Target, a HicA-family toxin of an addiction module from Candidate phyla bacteria: MPSIKPIHYKKVVKVFKHSGWIYDRTKGDHMIFLKRGFIRPVVIPKYKTVPVFIIKNNLRTAGIENIEYFDLLKL
Starting binder, an antibody Fv with heavy-chain and light-chain variable domains: VH: QVQLQQSGAELMKPGASVKISCKATGYISTRLVLAWVKQRPGHGLEWIGEIFFNTGIKNYNEKFKGKATFTADTSSNTAYMQLSSLTSEDSAVYYCARLRLARSLYDYWGQGTTLTVSS VL: DIQMTQTTSSLSASLGDRVTISCRASQDYDQPANWYQQKPDGTVKLLIYYSSQLASGVPSRFSGSGSGTDYSLTISNLEQEDIATYFCQQPGLTTVTFGGGTKLEIK

Modelled complex:
Amino acid sequence: MPSIKPIHYKKVVKVFKHSGWIYDRTKGDHMIFLKRGFIRPVVIPKYKTVPVFIIKNNLRTAGIENIEYFDLLKL
Amino acid sequence: QVQLQQSGAELMKPGASVKISCKATGYISTRLVLAWVKQRPGHGLEWIGEIFFNTGIKNYNEKFKGKATFTADTSSNTAYMQLSSLTSEDSAVYYCARLRLARSLYDYWGQGTTLTVSS
Amino acid sequence: DIQMTQTTSSLSASLGDRVTISCRASQDYDQPANWYQQKPDGTVKLLIYYSSQLASGVPSRFSGSGSGTDYSLTISNLEQEDIATYFCQQPGLTTVTFGGGTKLEIK
Repeated sequence: MPSIKPIHYKKVVKVFKHSGWIYDRTKGDHMIFLKRGFIRPVVIPKYKTVPVFIIKNNLRTAGIENIEYFDLLKL
Repeated sequence: QVQLQQSGAELMKPGASVKISCKATGYISTRLVLAWVKQRPGHGLEWIGEIFFNTGIKNYNEKFKGKATFTADTSSNTAYMQLSSLTSEDSAVYYCARLRLARSLYDYWGQGTTLTVSS
Repeated sequence: DIQMTQTTSSLSASLGDRVTISCRASQDYDQPANWYQQKPDGTVKLLIYYSSQLASGVPSRFSGSGSGTDYSLTISNLEQEDIATYFCQQPGLTTVTFGGGTKLEIK
């Protein structure tokens, strides 16, 4: 299983959009996404390099397992 | 592999209530989400709503609030939909479908349950 | 939320034909579209996901494309088993929306 690496925010956003998360708004440097059935939003900072802990926290919020993350990332 | 087995056809009178079941078997995730879809004869697919087994969260299409009520038995991976105050407009085939949560798509569908409401 | 429109409700074509079924979303949530096949016996299967990816076991004569609000499903080299109704679908913020369906018949 490959490890999750820091990547550009546009790639992180693509993962969550393909998972059905819908862009709601940008607040400062942070993009906020919502999904039906989830109380907590996905929040992605507009960084050229998004730290791994932010990616992992959003995967946990979205209920996305690592294998599915890598599948979504390849799209 | 996942299979969704629905309860059998129902013939009901106006004003009655009915309960349709959908049992999931096979490789079932702890985050099972089952949706219900209505199809009247000669019509398309209409999403009624969904139930999240792990949290009990239920999302209803506004059109079906007051008509449909979802419950689930997590020990048997079975979802139920109750339709109340039946009218001829409720005559349809009702499908359950599994939401692949991480992908937001319906990858497994039940065989459908035909409901006929006649006087 | 999103309305999905399939303006062609019925389509008739010959074996071996190429057919294209269109689907339009009422607004752009920047979400991929999925396609489902419903056979005459009522069986429903996932056909295309993420606008263009084939579901497991789907023949390569099926393809999907589109982005923004406009999506299409193409069937090349039409076969008898392709008689079905085809539905597009997108998630919405409060609901899930299916297109009205396009019934494909072979003349």

The target sequence may be one domain of a longer protein. Residues are numbered sequentially along each chain shown. Every structure and every binding outcome below is computed; none is a laboratory measurement.

The site on the target mixes three kinds of surface. Lys17, Lys35 and Arg36 are basic, Glu68 and Asp71 form an acidic patch on a helix, and Ile22, Leu34, Phe38, Leu72 and Leu75 are nonpolar. In the starting model, heavy-chain Glu50 pairs with target Arg36, while heavy-chain Arg100 and Arg103 pair with Glu68 and Asp71. Heavy-chain Leu101 rests on Phe38. On the light-chain side, Asp30 pairs with Lys17, Gln31 hydrogen-bonds to the backbone of Lys17 and Trp21, and Tyr50 lies against His18, Leu72 and Leu75.

## Round 1

Introducing heavy-chain p.Ala102Gly with light-chain p.Gly92Arg, p.Leu93Tyr and p.Thr94Val into the binder is predicted to decrease its affinity for the target. The starting design stays the best so far.

Heavy-chain Gly102, in CDR-H3, keeps its backbone hydrogen bond to Ser19 but loses Ala102's contact with Glu68. In CDR-L3, Arg92 gives up Gly92's backbone hydrogen bond to Arg36 and touches Ile22 instead. Tyr93 loses Leu93's contacts with Ile22 and Leu34, and Val94 changes little. The lost nonpolar contact at 93 is a plausible cost, though four mutations share the result.

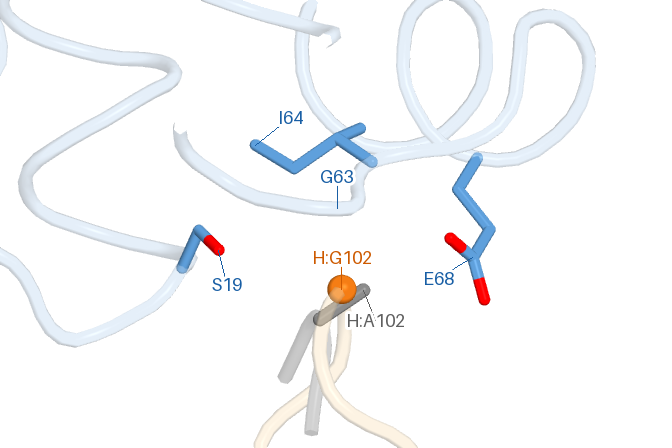
Heavy-chain p.Ala102Gly near target Ser19, Gly63, Ile64 and Glu68, with the old side chain gray, the new one orange and the target blue. Here and below, any dashes link polar atoms that lie close in one sampled model; the discussion ignores those that don't recur across predictions.

## Round 2

Heavy-chain p.Ala102Val and light-chain p.Ser52Asp come next, and the reading is a probable gain in affinity. This pair is carried forward as the best design so far.

Val102 keeps the backbone hydrogen bond to Ser19 and the contact with Glu68, and its larger nonpolar side chain also reaches Ile64. That added contact may help. Light-chain residue 52, in CDR-L2, has no lasting contact with the target as Ser or as Asp, so its share is unclear.

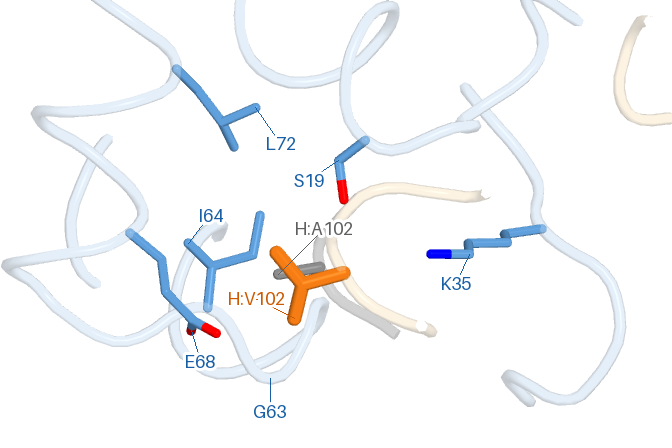
Heavy-chain p.Ala102Val with target Ser19, Lys35, Gly63, Ile64, Glu68 and Leu72.

## Round 3

Here light-chain p.Pro32Tyr and p.Gly92Ser are examined together. Binding to the target is predicted to be strongly diminished by them, and the best design so far stands.

Pro32, in CDR-L1, rests on Lys17 and His18. Tyr32 keeps His18, adds a side-chain hydrogen bond to that residue's backbone, and loses Lys17. Ser92 touches Gly20 but drops the backbone hydrogen bond that Gly92 makes to Arg36. Both new side chains are larger, so crowding is a possible cause, not one the contacts prove.

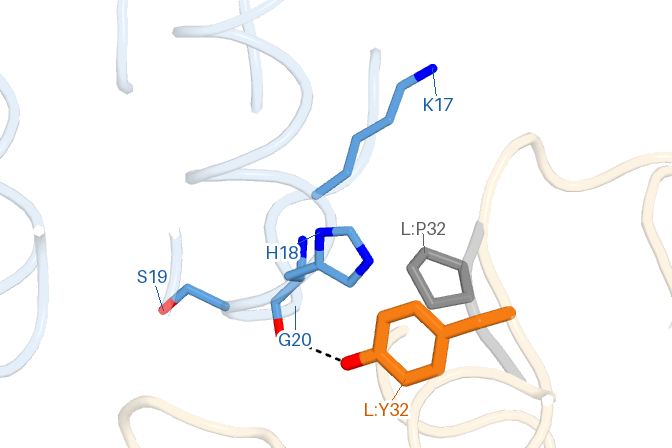
Light-chain p.Pro32Tyr with target Lys17, His18, Ser19 and Gly20.

## Round 4

Predicted affinity after heavy-chain p.Leu101Phe and light-chain p.Asp30Glu stands far below that of the best design so far, which is kept.

The listed contacts do not explain this. Phe101 retains both the backbone hydrogen bond to Lys35 and the contact with Phe38. Glu30, in CDR-L1, even forms a salt bridge with Lys17, where Asp30 is only marginally in reach in the current best model. Nearby, light-chain Tyr29 loses its contacts with Lys17 and Tyr23. The two mutations cannot be separated.

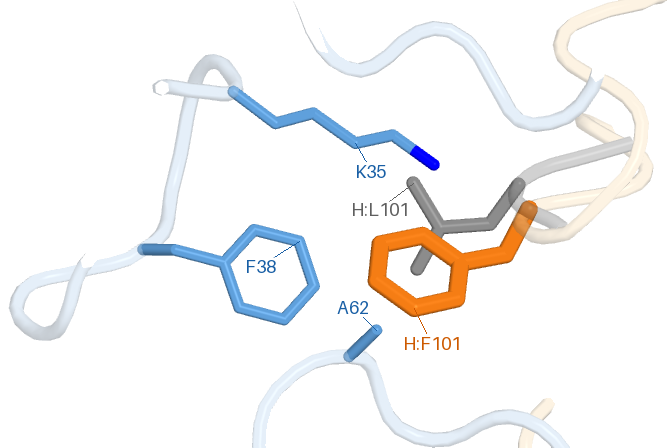
Heavy-chain p.Leu101Phe with target Lys35, Phe38 and Ala62.

## Round 5

Introducing heavy-chain p.Arg31Lys and p.Arg103Phe with light-chain p.Pro91Asn and p.Thr95Val into the binder is predicted to increase its affinity for the target. All four go forward in the new best design so far.

Lys31, in CDR-H1, keeps the side-chain hydrogen bond to the backbone of Gly63 but loses Arg31's salt bridge with Glu68. Arg103 has only marginal contact with His18 and Asp71, whereas Phe103 lies against Glu68, Asp71 and Leu72. Aromatic contact with Leu72 may contribute. Light-chain residues 91 and 95 stay at the margin, and Asp30 regains its salt bridge with Lys17.

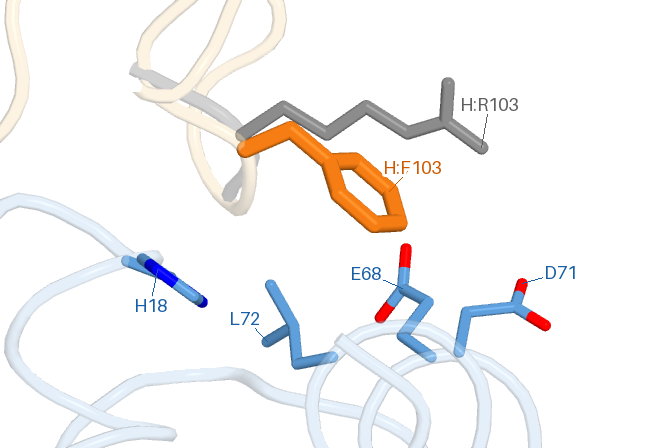
Heavy-chain p.Arg103Phe with target His18, Glu68, Asp71 and Leu72.

## Round 6

The next set is heavy-chain p.Thr30Ser and p.Phe103Arg with light-chain p.Ala33Val and p.Ser51Asp. The reading is probably no real difference in affinity, and the best design so far is unchanged.

Arg103 gives up Phe103's contacts with Glu68 and Leu72 and is left with marginal ones to His18 and Asp71. The other three positions have no lasting contact before or after. The lost Phe103 contacts carry no visible net penalty here, so that side chain cannot be given clear credit for the previous gain.

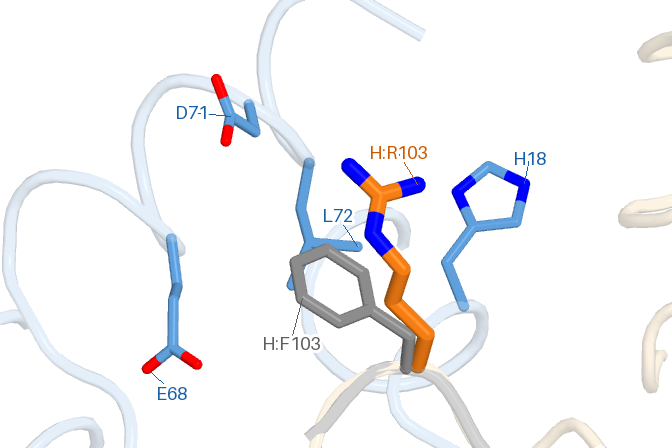
Heavy-chain p.Phe103Arg with target His18, Glu68, Asp71 and Leu72.

## Round 7

Here heavy-chain p.Lys31Arg and p.Val102Ala are examined. Binding to the target is predicted to be essentially unaffected by them, and the best design so far remains in place.

Arg31 keeps the hydrogen bond to the backbone of Gly63 and adds contact with that residue. Ala102 keeps the backbone hydrogen bond to Ser19 and the contact with Glu68 but no longer reaches Ile64. Both swaps are conservative, positive for positive and nonpolar for nonpolar, which fits the level result. It also leaves the value of Val102 over Ala102 in doubt.

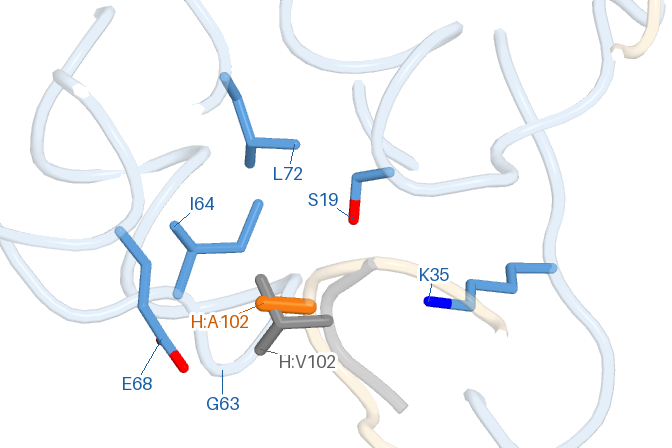
Heavy-chain p.Val102Ala with target Ser19, Lys35, Gly63, Ile64, Glu68 and Leu72.

## Round 8

Predicted affinity after heavy-chain p.Leu101His and p.Tyr106Phe with light-chain p.Asn91Glu and p.Val95Ala stands below that of the best design so far, which is retained.

His101 keeps the backbone hydrogen bond to Lys35 but loses the contact with Phe38. Glu91 gains a salt bridge with Arg36, while Phe106 and Ala95 lose marginal contacts with that same residue. Light-chain Gln31 also loses its hydrogen bonds to the backbone of Lys17 and Trp21. The more polar His is probably a poorer partner for Phe38 than Leu, though the four mutations are not isolated.

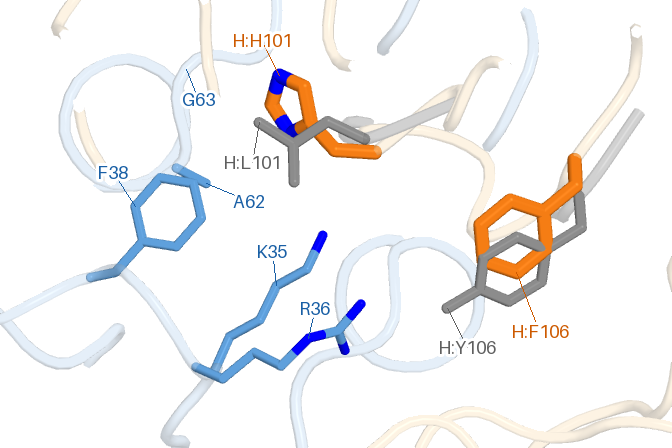
Heavy-chain p.Leu101His and p.Tyr106Phe with target Lys35, Arg36, Phe38, Ala62 and Gly63.

## Round 9

Introducing heavy-chain p.Phe103Arg and p.Ser104Arg into the binder is predicted to decrease its affinity for the target by a large margin. The best design so far is not replaced.

Arg103 trades Phe103's contacts for a salt bridge with Asp71. Ser104 hydrogen-bonds through its side chain to the backbone of Ser19; Arg104 loses that bond and lies against Gly20 and Lys35, close to Arg36. Like charges probably repel here. Arg103 is also present in the level result of round 6, so suspicion falls on Arg104, without proof.

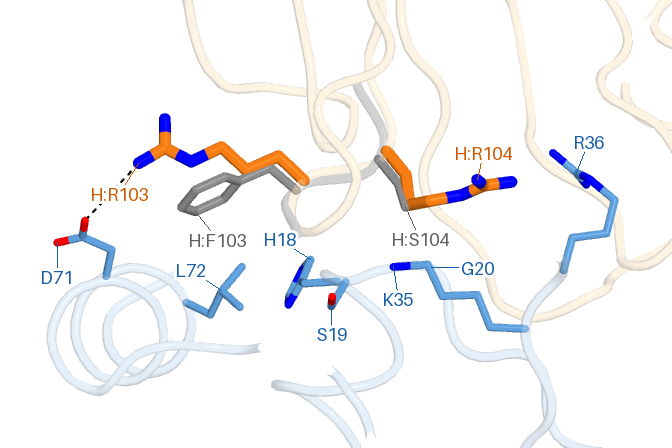
Heavy-chain p.Ser104Arg and p.Phe103Arg with target His18, Ser19, Gly20, Lys35, Arg36, Asp71 and Leu72.

## Round 10

Light-chain p.Gln31Tyr and p.Asn91Arg are tried together, and the reading is probably a large loss in affinity. The best design so far holds.

Gln31 uses its side chain to hydrogen-bond to the backbone of Lys17 and Trp21, and it also touches Ile22. Asn91 is only marginally near Ile22. The variant has no reliably modelled placement on the target, so its new contacts cannot be read. Tyr31 may be too bulky to replace Gln31, but Arg91 could equally be at fault.

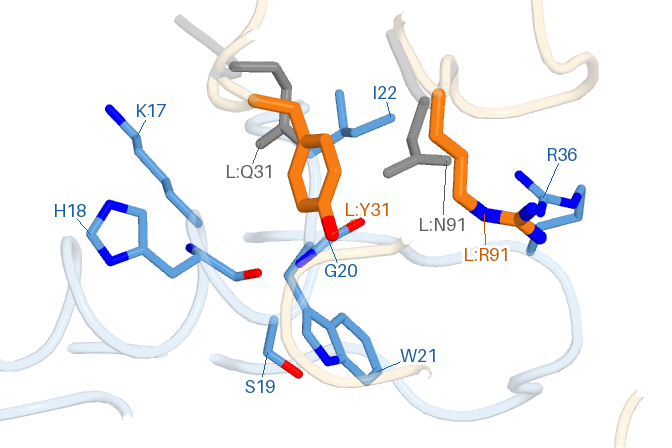
Light-chain p.Gln31Tyr and p.Asn91Arg, laid onto the earlier design's pose, with target Lys17, His18, Ser19, Gly20, Trp21, Ile22 and Arg36.

## Round 11

Here heavy-chain p.Tyr106Ser and light-chain p.Tyr50Glu are examined. Binding to the target is predicted to be diminished by them, and the best design so far carries on.

Tyr50 touches His18, Leu72 and Leu75 and hydrogen-bonds to the backbone of His18. Glu50 keeps His18 and Leu75 but loses Leu72. A charged side chain probably suits this partly nonpolar patch less well than an aromatic one. Ser106 loses only a marginal contact with Arg36.

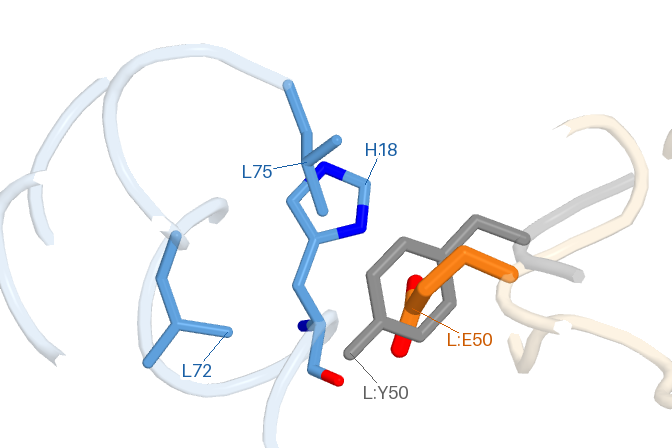
Light-chain p.Tyr50Glu with target His18, Leu72 and Leu75.

## Round 12

Predicted affinity after heavy-chain p.Tyr106Arg with light-chain p.Gln31Ala, p.Tyr50Asn and p.Leu93Pro stands far below that of the best design so far, which is kept.

Again the model offers no dependable placement, so only the old contacts can be discussed. The mutations remove Gln31's side-chain hydrogen bonds, Tyr50's aromatic surface and the Leu93 side chain that touches Leu34 and Lys35. Losing several contacting side chains at once is a likely cause, but none can be singled out.

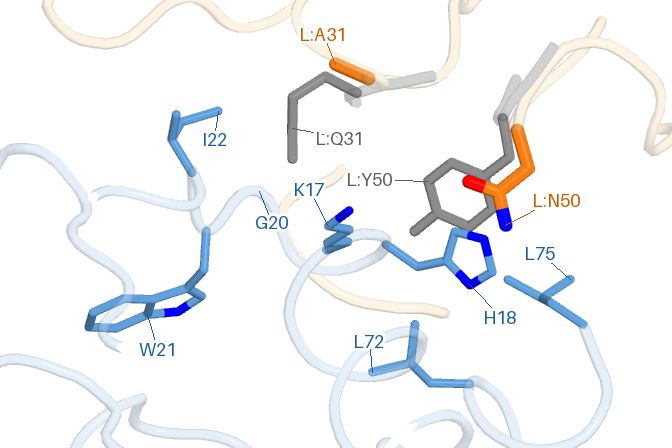
Light-chain p.Tyr50Asn and p.Gln31Ala with target Lys17, His18, Gly20, Trp21, Ile22, Leu72 and Leu75.

## Round 13

Introducing heavy-chain p.Lys31Tyr and p.Tyr106Asn with light-chain p.Tyr29Phe and p.Asp30Ser into the binder is predicted to decrease its affinity for the target. The best design so far is unchanged.

Tyr31 loses the hydrogen bond to the backbone of Gly63 and only grazes Glu65. Phe29 retains a marginal contact with Ile22, and Asn106 loses its slight touch on Arg36. Ser30 has no lasting contact, so the salt bridge between Asp30 and Lys17 disappears. Losing that charge pair is a reasonable partial explanation.

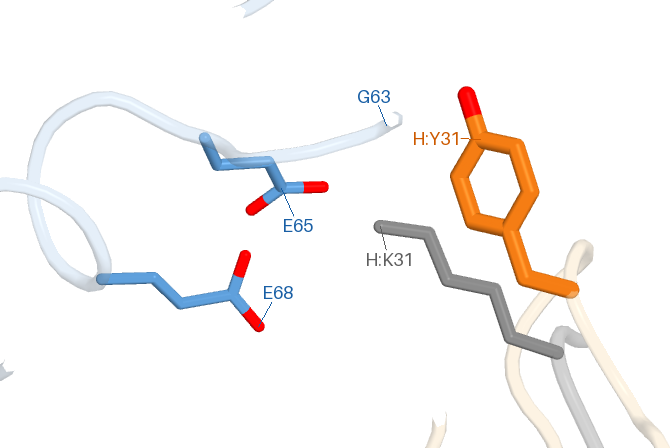
Heavy-chain p.Lys31Tyr with target Gly63, Glu65 and Glu68.

## Round 14

Heavy-chain p.Val102Tyr joins light-chain p.Gln31Met, p.Gly92Met and p.Leu93Trp, and the reading is probably a large loss in affinity. The best design so far stays.

No trustworthy placement emerges, so the new contacts are unknown. The positions altered are those where Val102 touches Ile64 and Glu68, Gln31 hydrogen-bonds to target backbone, Gly92 bonds to Arg36 through its own backbone, and Leu93 touches Leu34 and Lys35. Three of the four replacements are markedly larger, so crowding is possible.

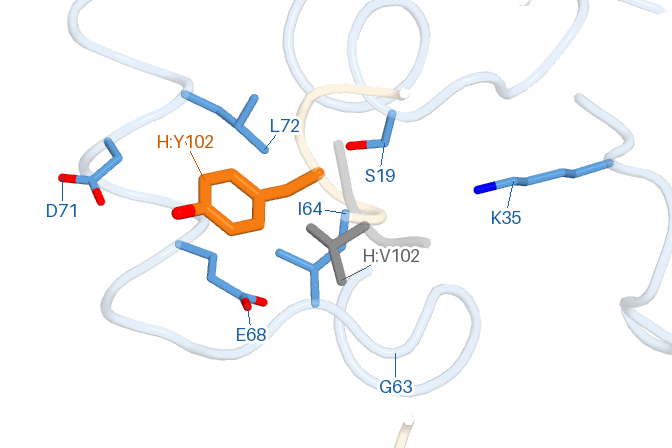
Heavy-chain p.Val102Tyr with target Ser19, Lys35, Gly63, Ile64, Glu68, Asp71 and Leu72.

## Round 15

Here heavy-chain p.Arg100Asn and light-chain p.Ser51Asn are examined. Binding to the target is predicted to be enhanced by them, and both enter the new best design so far.

Neither position has a lasting target contact before or after, so the contacts do not directly explain the gain. Elsewhere, heavy-chain Glu50 now touches Arg36, Ser104 adds a hydrogen bond to Lys35, and Val102 shifts its contact from Ile64 to Leu72. Whether either mutation causes these changes is uncertain.

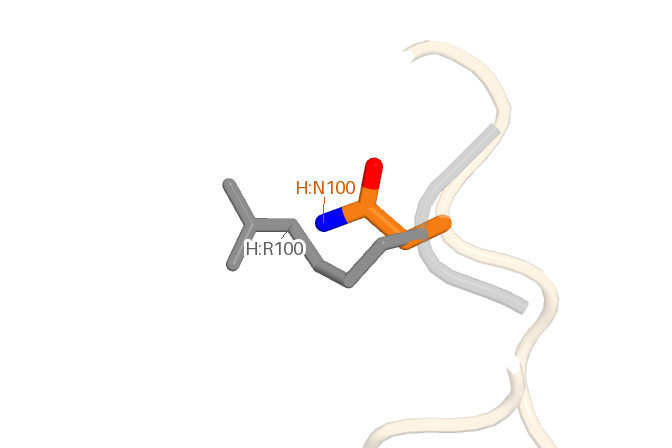
Heavy-chain p.Arg100Asn, with no target residue close enough to be drawn.

## Final design

The design from round 15 is the overall best, with predicted binding far better than that of the start: VH: QVQLQQSGAELMKPGASVKISCKATGYISTKLVLAWVKQRPGHGLEWIGEIFFNTGIKNYNEKFKGKATFTADTSSNTAYMQLSSLTSEDSAVYYCARLNLVFSLYDYWGQGTTLTVSS VL: DIQMTQTTSSLSASLGDRVTISCRASQDYDQPANWYQQKPDGTVKLLIYYNDQLASGVPSRFSGSGSGTDYSLTISNLEQEDIATYFCQQNGLTVVTFGGGTKLEIK

It differs from the start at heavy-chain Lys31, Asn100, Val102 and Phe103 and at light-chain Asn51, Asp52, Asn91 and Val95.

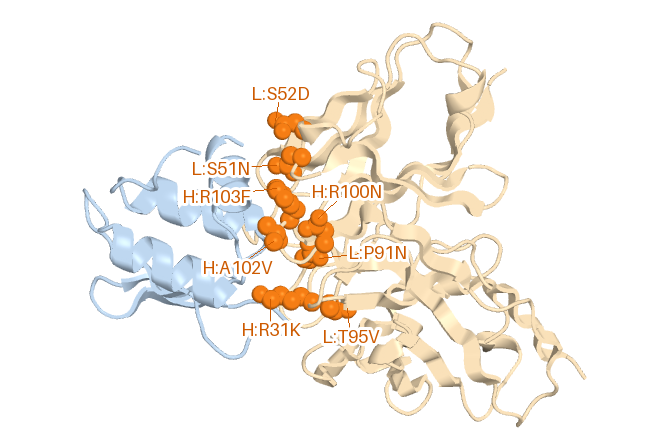
The whole final complex, with the target pale blue, the binder pale orange and the side chains that differ from the start shown as orange spheres.

## What this target wants from a binder

The predictions favor a heavy chain that meets Arg36 with an acid, Glu50, and Phe38 with a nonpolar side chain, Leu101. Glu50 is never varied, so its role rests on contacts alone. Both replacements of Leu101 fall in losing rounds, always with other mutations. At 102, small nonpolar Ala and Val both serve, while Gly and Tyr appear only in losing sets. At 103, Phe and Arg both seem tolerable. Position 104 favors small, polar Ser, and a positive charge there looks risky beside Lys35 and Arg36. Lys or Arg suits position 31.

On the light chain, the predictions favor an acid at 30 facing Lys17, with Asp the safer choice, as Glu is tried only in a losing pair. They also favor Gln31 for its side-chain hydrogen bonds, aromatic Tyr50 against His18 and its nonpolar neighbors, Gly92 for its backbone bond to Arg36, and Leu93 beside Leu34. Every replacement tried at 31, 50, 92 and 93 belongs to a losing round, though never alone.

What to avoid, on this evidence, is added positive charge near Arg36, bulk at tightly used loop positions, and several simultaneous changes to contacting residues. Both mutations in the last gain sit away from the target, so positions without direct contact also merit testing, ideally one at a time.